# A nanobody against TsaE, one side chain at a time

The surface this nanobody covered on TsaE, a tRNA threonylcarbamoyladenosine biosynthesis protein from Chrysiogenaceae, centred on a helix near the N terminus that carried both acidic and basic side chains. Around it lay the hydrophobic residues of the first strand, the end of a second helix, neighbouring loops and the C-terminal tail.

Target sequence: MTTEIKVTTSSEDDTFSLGETIASRIPGPIIIGLKGQLGAGKTTLVKGIARGLGIDPDTVTSPTYSIAQHYEASPHSLCHCDLYRLHSEDDFYHSGIDEMLEDAIAVVEWPEMLPAAITTSSAYGEITLSAISEHERLVSLRLPFWAEGQELPAGE

Starting nanobody sequence: QVKLEESGGGLVQAGGSLRLSCAASGSLSSFTDMGWFRQAPGKEREFVADILIKIPFTYYADSVKGRFTIYRDNYKNTVYLQMNSLKPEDTAVYYCNAPKRGSRKNYWGQGTQVTVSS

The two are predicted to dock like this:
Amino acid sequence: MTTEIKVTTSSEDDTFSLGETIASRIPGPIIIGLKGQLGAGKTTLVKGIARGLGIDPDTVTSPTYSIAQHYEASPHSLCHCDLYRLHSEDDFYHSGIDEMLEDAIAVVEWPEMLPAAITTSSAYGEITLSAISEHERLVSLRLPFWAEGQELPAGE
Amino acid sequence: QVKLEESGGGLVQAGGSLRLSCAASGSLSSFTDMGWFRQAPGKEREFVADILIKIPFTYYADSVKGRFTIYRDNYKNTVYLQMNSLKPEDTAVYYCNAPKRGSRKNYWGQGTQVTVSS
């Protein structure tokens, strides 16, 4: 259903700008799984998304130890989660993360720990970053609002 | 306050070509991307094409892929839509749209009419 769009970025600034672009077109609450090896640019992309939502990107930090961080924004807040430290789907539900993701724009690292009910939802997308070279990244986008044959949202 | 001004619409026979222009009153670098949307009578506004400003990437609706080309001229702060092999179903008011970088502010042009006669 959701087709893949591939974008090559040539610098950290380009990866940041791609995050801004993605955020500017998000039409409402969504959960975006974010994959990529350490150093592939995940934090840079999230900082760009935050900027596009009107959040100061310098306040965005890794959520690995806190599991989830909430950044207030209008009309929808940003929730940045890293599920690496979870051990099961039961941990997901007991942690309260499911409630934090409601009515939010959520970026979730280690999305393999998300319940299938979420990853099969029409409001789920996935982004994968891969290093091509020292400065180049291949960014695979599988976003419900940015798919082949579907209309790109006008924005707010 | 940024303003977007479309031009280049008109009446053309099927199979013909038109080039739309969207001139911004300021630098294109203030936007994340610029795109074209269209609205035919009695229909919802639909996406046509988009160009990212920082990254060399363009994206098209399936209905126009291969016929329309979006490109920009940073010196003129203008985005163009080259429309070839026009069909009557391309008849619509075409609007350009640009989200401001670093905010939720979204700018729209006034629209330009494209009419494709059989």
């Amino acid at each position: 259903m959701t087709t893949e769009i591939k974008v090559t970025t040539s610098s950290e600034d380009d990866t940041f700008s791609l995050g801004e672009t993605i955020a500017s077109r998000i039409p409402g609450p969504i959960i975006i799984g974010l994959k990529g090896q350490l150093g592939a640019g995940k934090t840079t992309l999230v900082k760009g998304i935050a900027r596009g939502l009107g959040i100061d990107p310098d306040t965005v930090t890794s959520p690995t130890y806190s599991i989830a961080q909430h950044y207030e924004a209008s009309p929808h807040s940003l929730c940045h989660c890293d599920l690496y430290r979870l051990h099961s789907e039961d941990d997901f539900y007991h942690s309260g993360i499911d409630e934090m993701l409601e009515d939010a724009i959520a970026v979730v690292e280690w999305p393999e720990m998300l319940p299938a009910a979420i990853t099969t939802s029409s409001a789920y997308g996935e982004i994968t970053l891969s290093a091509i070279s020292e400065h180049e990244r291949l960014v695979s986008l599988r976003l419900p609002f940015w798919a082949e044959g579907q209309e790109l949202p006008a924005g707010e | 306050q940024v303003k977007l001004e479309e031009s280049g619409g008109g009446l053309v026979q099927a199979g013909g070509s038109l080039r739309l222009s969207c001139a911004a009153s300021g630098s294109l670098s203030s936007f994340t991307d610029m795109g074209w949307f269209r609205q035919a009578p009695g229909k919802e506004r639909e996406f046509v094409a988009d160009i990212l400003i920082k990254i060399p990437f363009t994206y098209y609706a399936d209905s126009v892929k291969g016929r329309f080309t979006i490109y920009r001229d940073n010196y003129k702060n203008t985005v163009y839509l080259q429309m070839n092999s026009l069909k009557p179903e391309d008849t619509a008011v075409y609007y350009c749209n640009a989200p401001k970088r670093g905010s939720r502010k979204n700018y729209w042009g006034q629209g330009t009419q494209v009419t494709v006669s059989s």

Nothing here was measured: the structures and binding outcomes were all computed predictions. Residues are numbered sequentially along each chain, without an antibody numbering scheme. Each round modified the best design so far, called the reference.

## Round 1: p.Phe57Tyr/p.Asn97Asp

In the prediction, p.Phe57Tyr/p.Asn97Asp seemed to diminish affinity sharply. In the binder's CDR2, Phe57 had rested against target Ile5 and Val7, while Asn97 in CDR3 had hydrogen-bonded to target Arg25. The variant could not be placed reliably, and neither the added hydroxyl nor the added charge could be blamed individually.

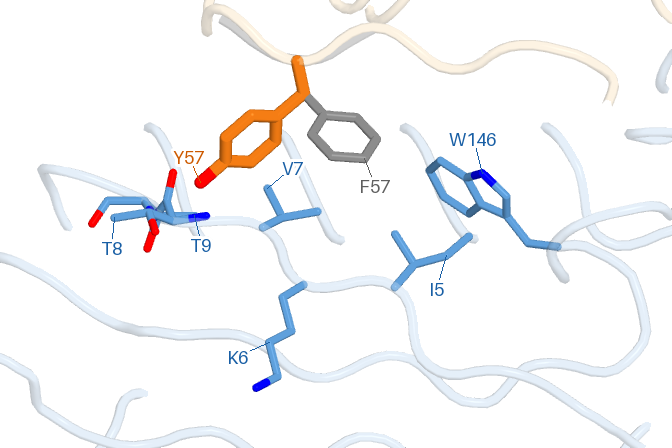
The p.Phe57Tyr substitution overlaid on the reference pose, with the old side chain gray, the new one orange, and target residues including Ile5 and Val7 blue. These views use one predicted model apiece and draw its polar contacts as dashes; the text goes by what most predictions agree on, which may be fewer bonds.

## Round 2: p.Leu52Gly/p.Pro99Tyr

The binder was changed by p.Leu52Gly/p.Pro99Tyr, and what followed was a severe impairment of predicted binding. Binder Leu52 had touched target Thr21, and binder Pro99 had sat against target Ser24 and Arg25. No dependable pose emerged. Glycine may have left a gap over the helix, or tyrosine may have crowded it.

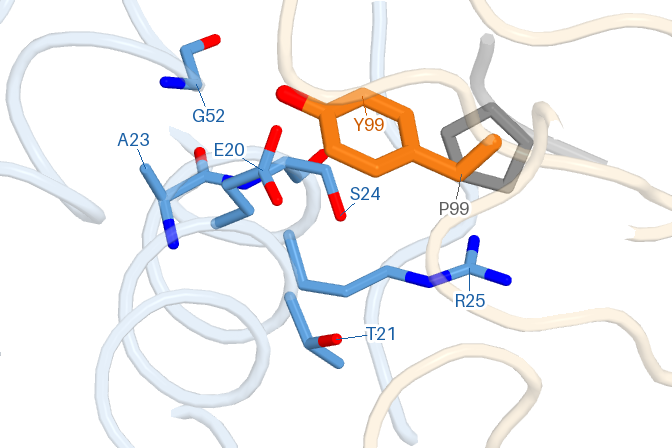
The p.Pro99Tyr substitution overlaid on the reference pose, near target Ser24 and Arg25.

## Round 3: p.Asn106Asp

Following p.Asn106Asp, modelled affinity fell far below that of the reference. Asn106 in CDR3 had hydrogen-bonded to the backbone of target Ala154. Aspartate has a similar shape but is charged and lacks the amide donor, which may have mattered, although the variant's placement was too uncertain to tell.

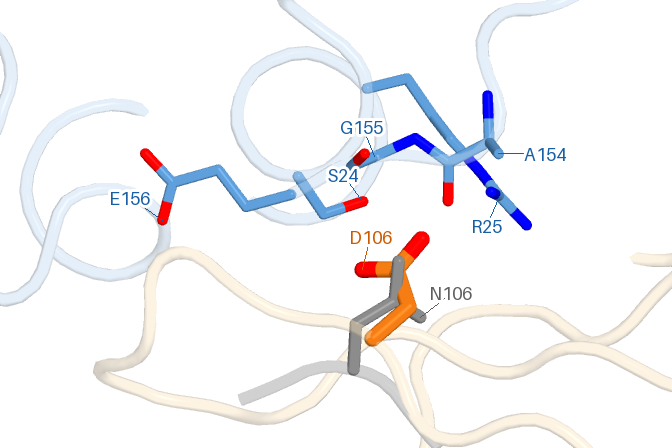
The p.Asn106Asp substitution overlaid on the reference pose, near target Arg25, Ala154 and Glu156.

## Round 4: p.Thr32Asp/p.Phe57Met

The pair p.Thr32Asp/p.Phe57Met appeared to weaken computed affinity greatly. Thr32 in CDR1 had contacted target Glu20 and Thr21 and hydrogen-bonded to Ser24. An aspartate there might have repelled Glu20, while methionine took away the binder's ring over target Ile5 and Val7. There was no trustworthy structure to support either explanation.

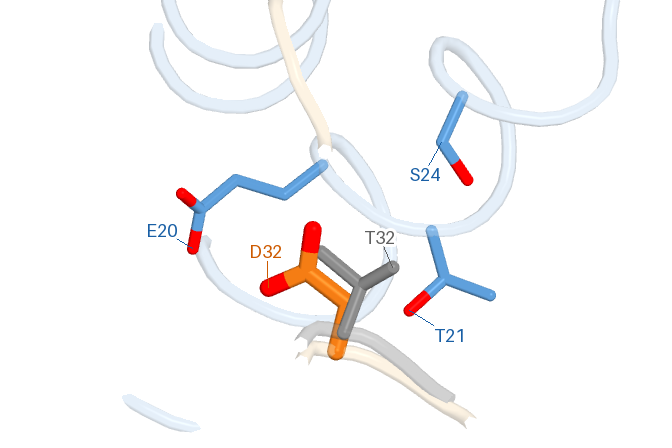
The p.Thr32Asp substitution overlaid on the reference pose, beside target Glu20, Thr21 and Ser24.

## Round 5: p.Ile55Val

The binder received p.Ile55Val alone, and predicted binding suffered badly. Ile55 in CDR2 had nestled against target Asp14 and Leu18. Valine is only one carbon smaller, yet the variant found no convincing pose, suggesting that this spot needed isoleucine's full reach. The starting design remained the reference.

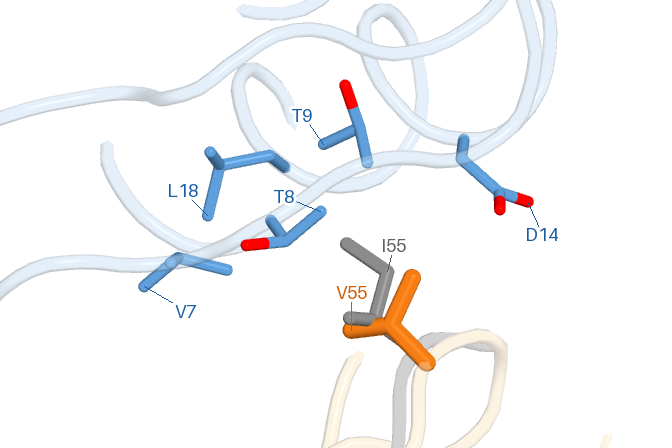
The p.Ile55Val substitution overlaid on the reference pose, near target Asp14 and Leu18.

## Round 6: p.Lys54Arg/p.Arg104Gln

Predicted affinity increased over the reference following p.Lys54Arg/p.Arg104Gln. Binder Lys54 had touched target Asp13, Asp14 and Ser17, forming a salt bridge with Asp14; arginine kept only the Ser17 contact. In CDR3, Arg104 had simply leaned on target Leu53. Glutamine kept that contact, added Pro75, and hydrogen-bonded to the target backbone at Leu53, Ser74 and His76.

An amide both donates and accepts hydrogen bonds, which plausibly suited this exposed backbone, though the substitutions were not tested separately. Elsewhere, binder Trp108 gained contact with target Pro153, and binder Arg101 lost its hydrogen bond to target Ser17. Both substitutions were carried forward.

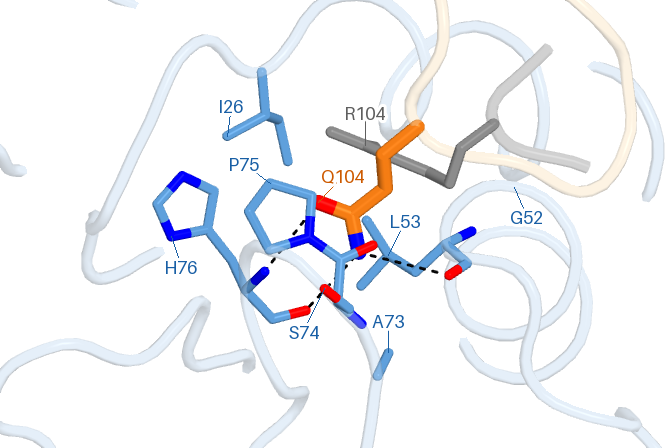
The p.Arg104Gln substitution among target Leu53, Ser74, Pro75 and His76.

## Round 7: p.Ile55Val/p.Phe57Met

Together, p.Ile55Val/p.Phe57Met seemed to cut modelled affinity steeply. Both altered the CDR2 patch covering target Asp14, Leu18, Ile5 and Val7, and the variant had no reliable placement. Valine alone had been very damaging in round 5, so it may have sufficed here, leaving methionine's effect unknown.

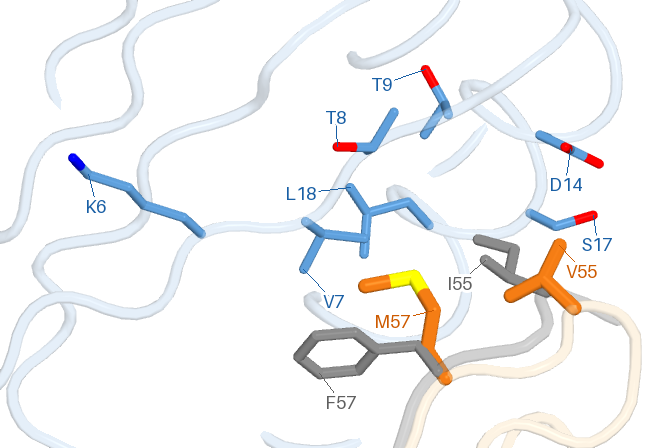
The p.Ile55Val/p.Phe57Met pair overlaid on the reference pose, near target Val7, Asp14 and Leu18.

## Round 8: p.Asp33Glu/p.Asn97Phe

The binder was altered by p.Asp33Glu/p.Asn97Phe, with a large loss of expected binding. Both original residues had engaged target Arg25: Asp33 in CDR1 through a salt bridge, and Asn97 through a hydrogen bond. Glutamate lengthened one partner and phenylalanine removed the other's polar group. Either could have disturbed the arrangement, but the new pose was unresolved.

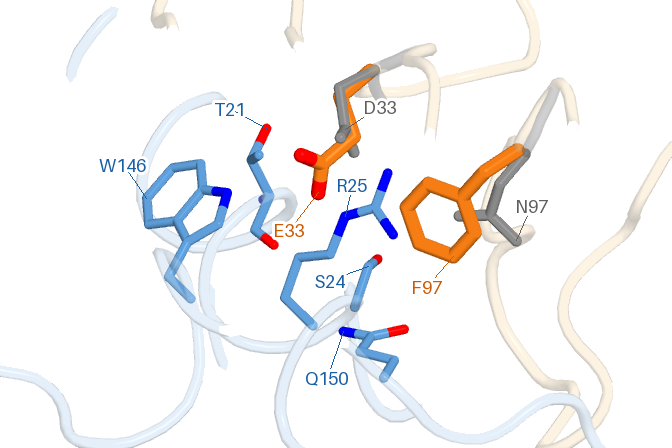
The p.Asp33Glu/p.Asn97Phe pair overlaid on the reference pose, around target Thr21, Ser24 and Arg25.

## Round 9: p.Asp50Phe/p.Tyr59Phe

After p.Asp50Phe/p.Tyr59Phe, computed affinity stayed about level with the reference. Binder Asp50 had formed a salt bridge with target Arg25 and a hydrogen bond with Trp146; phenylalanine instead packed against Ile5 and Trp146. Binder position 59 still touched target Ile5 and Ala147 without its hydroxyl. New hydrophobic contact may have offset the lost polar bonds, but the pair was not kept.

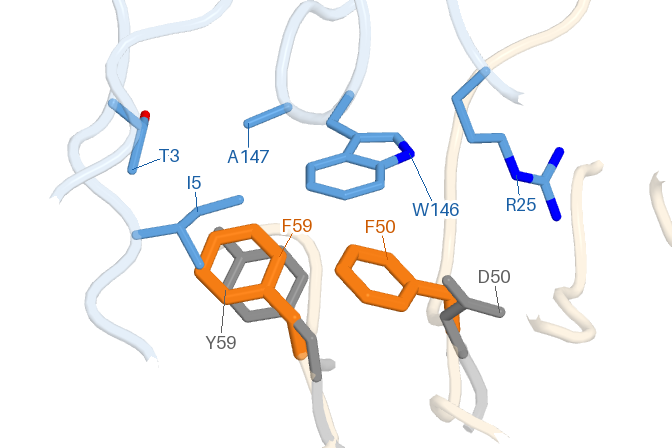
The p.Asp50Phe/p.Tyr59Phe pair beside target Ile5, Arg25, Trp146 and Ala147.

## Round 10: p.Asn106His

The substitution p.Asn106His appeared to enhance predicted affinity. In the current reference, binder Asn106 only grazed target Ser24 and Arg25, whereas histidine hydrogen-bonded to the Ser24 backbone, perhaps because its ring reached farther.

The pose also shifted. Binder Arg54 gained a salt bridge with target Asp14 and binder Tyr59 met target Trp146, while losses included the hydrogen bond from binder Thr32 to target Ser24. The benefit may therefore have reflected the overall reseating. His106 joined the reference.

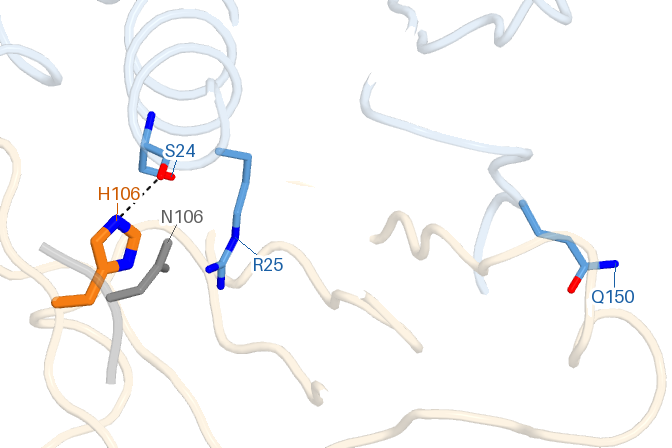
The p.Asn106His substitution near target Ser24, Arg25 and Gln150.

## Round 11: p.Asp50Gly

The binder was changed by p.Asp50Gly, with no net effect on modelled binding. This CDR2 position lost its salt bridge to target Arg25 and made no lasting contact in its place. Binder Phe47 picked up target Ala147, while binder Tyr59 left target Ile5. The bridge looked dispensable, but glycine was not adopted.

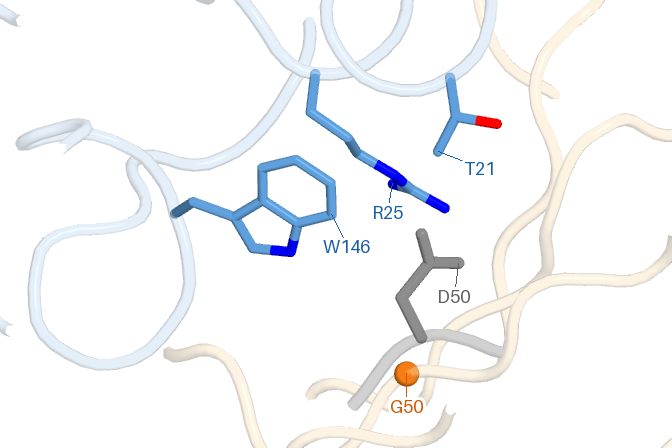
The p.Asp50Gly substitution near target Thr21, Arg25 and Trp146.

## Round 12: p.Lys100Leu

Expected affinity was roughly maintained following p.Lys100Leu. Neither side chain at this CDR3 position consistently touched the target, which probably explained the tolerance. Binder Thr32 and Pro99 regained contacts with the target helix, and binder Arg54 lost its salt bridge. The reference was unchanged.

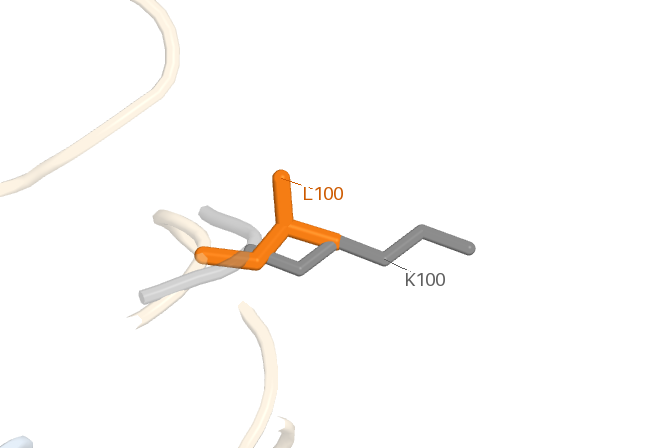
The p.Lys100Leu substitution, with no target residue close enough to be drawn.

## Round 13: p.Thr32Arg/p.Ser103Ala

The pair p.Thr32Arg/p.Ser103Ala seemed to diminish computed affinity drastically. Binder Thr32 had lain against target Glu20, while binder Ser103 merely brushed target Gly52, Leu53 and Gly54. Arginine could in principle pair with Glu20, but may have been too bulky. With two substitutions and no credible pose, the cause stayed open.

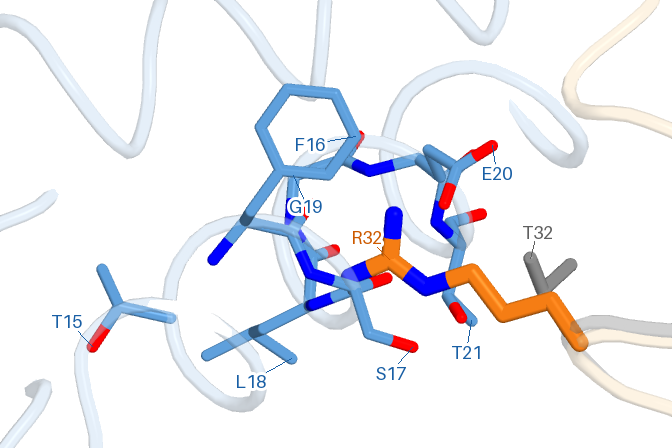
The p.Thr32Arg substitution overlaid on the reference pose, beside target Ser17, Glu20 and Thr21.

## Round 14: p.Thr58Lys

The binder took on p.Thr58Lys, and predicted binding was impaired. Neither residue at this CDR2 position made a stable target contact, and the only loss was packing between binder Gln104 and target His76. The contacts did not readily explain the decline.

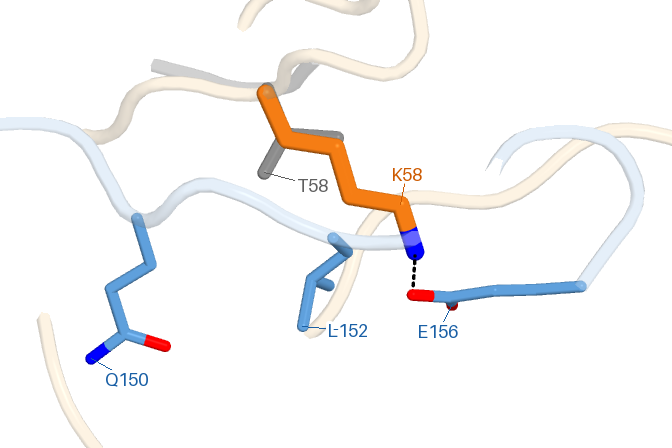
The p.Thr58Lys substitution with target Gln150, Leu152 and Glu156.

## Round 15: p.Asp33Glu/p.Gly102Ser

Relative to the reference, modelled affinity dropped steeply after p.Asp33Glu/p.Gly102Ser. Binder Asp33 had touched target Thr21, hydrogen-bonded to Ser24 and paired with Arg25. Binder Gly102 had only skimmed target Arg51 and Gly54. The variant's position was uncertain; a longer acid or a less flexible CDR3 could have been responsible.

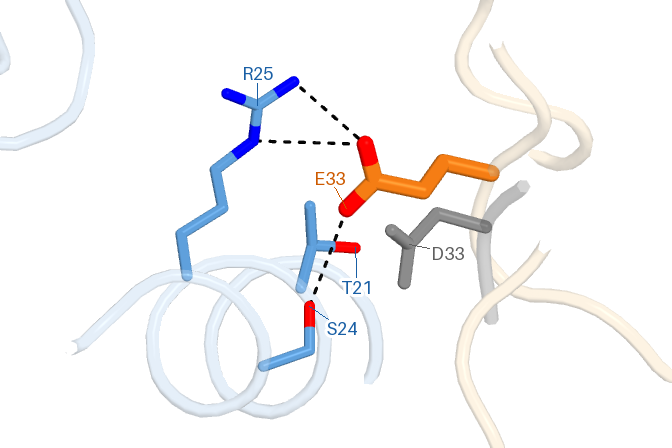
The p.Asp33Glu substitution beside target Thr21, Ser24 and Arg25.

## Round 16: p.Asp33Glu

On its own, p.Asp33Glu appeared to reduce predicted affinity severely. Glutamate kept the bonds to target Ser24 and Arg25 but lost the packing against Thr21. Binder Asn97 also lost its hydrogen bond to Arg25, although binder Phe37 gained contact with target Leu152.

Since the charge was unchanged, the extra methylene probably upset a closely fitted network. This substitution could also have accounted for the losses in rounds 8 and 15.

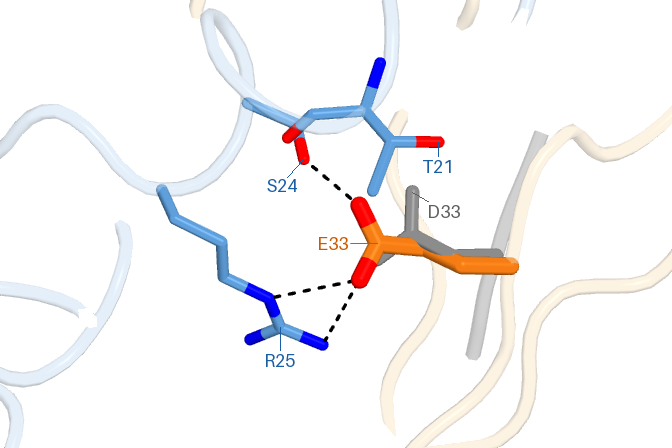
The p.Asp33Glu substitution with target Thr21, Ser24 and Arg25.

## Round 17: p.Leu52Phe/p.Lys100Leu

The binder was changed by p.Leu52Phe/p.Lys100Leu, and what followed was stronger computed binding. In CDR2, Phe52 retained leucine's contact with target Thr21 and also reached Trp146, while binder Leu100 still had no steady partner. Binder Thr32 and Arg54 gained hydrogen bonds to target Ser24 and Ser17, respectively, as binder Asp50 and Arg54 lost their salt bridges.

Because p.Lys100Leu alone had been neutral on the same reference, phenylalanine was the likely source of the gain, perhaps by spanning the space between helix and tryptophan. Both substitutions were kept.

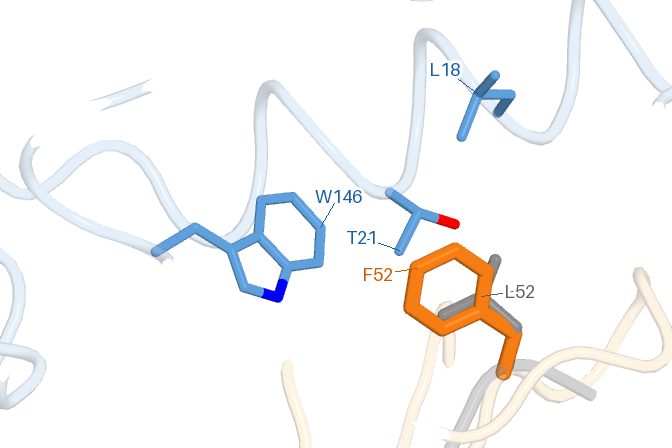
The p.Leu52Phe substitution among target Leu18, Thr21 and Trp146.

## Round 18: p.Phe57Gly/p.Tyr59Asn

Expected affinity decreased greatly from the reference following p.Phe57Gly/p.Tyr59Asn. Glycine gave up the packing against target Ile5 and Val7, and asparagine kept Ile5 but lost Trp146. Binder Arg54 and Ile55 also parted from target Ser17. New contacts with target Glu148 and a restored salt bridge from binder Asp50 apparently could not replace the two aromatic rings.

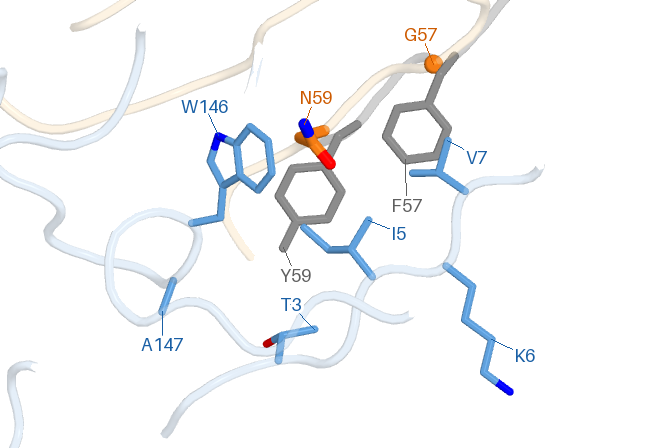
The p.Phe57Gly/p.Tyr59Asn pair near target Ile5, Val7 and Trp146.

## The final design

The best design came from round 17 and carried p.Leu52Phe/p.Lys54Arg/p.Lys100Leu/p.Arg104Gln/p.Asn106His. It was predicted to bind far better than the starting nanobody, with a confidently modelled interface.

Final sequence: QVKLEESGGGLVQAGGSLRLSCAASGSLSSFTDMGWFRQAPGKEREFVADIFIRIPFTYYADSVKGRFTIYRDNYKNTVYLQMNSLKPEDTAVYYCNAPLRGSQKHYWGQGTQVTVSS

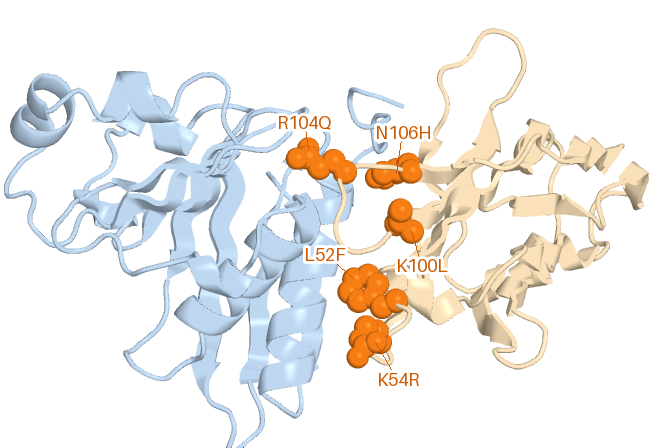
The final complex, with the target pale blue, the binder pale orange and the side chains that differ from the start as orange spheres.

## What this target wanted from a binder

Along the central helix, the predictions favored short polar side chains. Binder Asp33 was the clearest case, pairing with target Arg25 while packing against Thr21. Binder Thr32, Asn97 and Pro99 completed that patch, though each was changed only alongside another substitution. The salt bridge from binder Asp50, by contrast, was expendable.

Across target Ile5, Val7, Leu18 and Trp146, they favored substantial hydrophobic side chains in CDR2: isoleucine at 55 and aromatic rings at 52, 57 and 59. In CDR3, they favored polar groups that could reach the target's backbone, namely His106 and Gln104, the latter tested only together with Arg54.

The substitutions to avoid, as modelled, were lengthening binder Asp33, shortening Ile55, placing aspartate at 106 or lysine at 58, and removing the rings at 57 and 59 together. Even conservative swaps deserved caution, since a single carbon at binder position 33 or 55 was enough for a large predicted loss.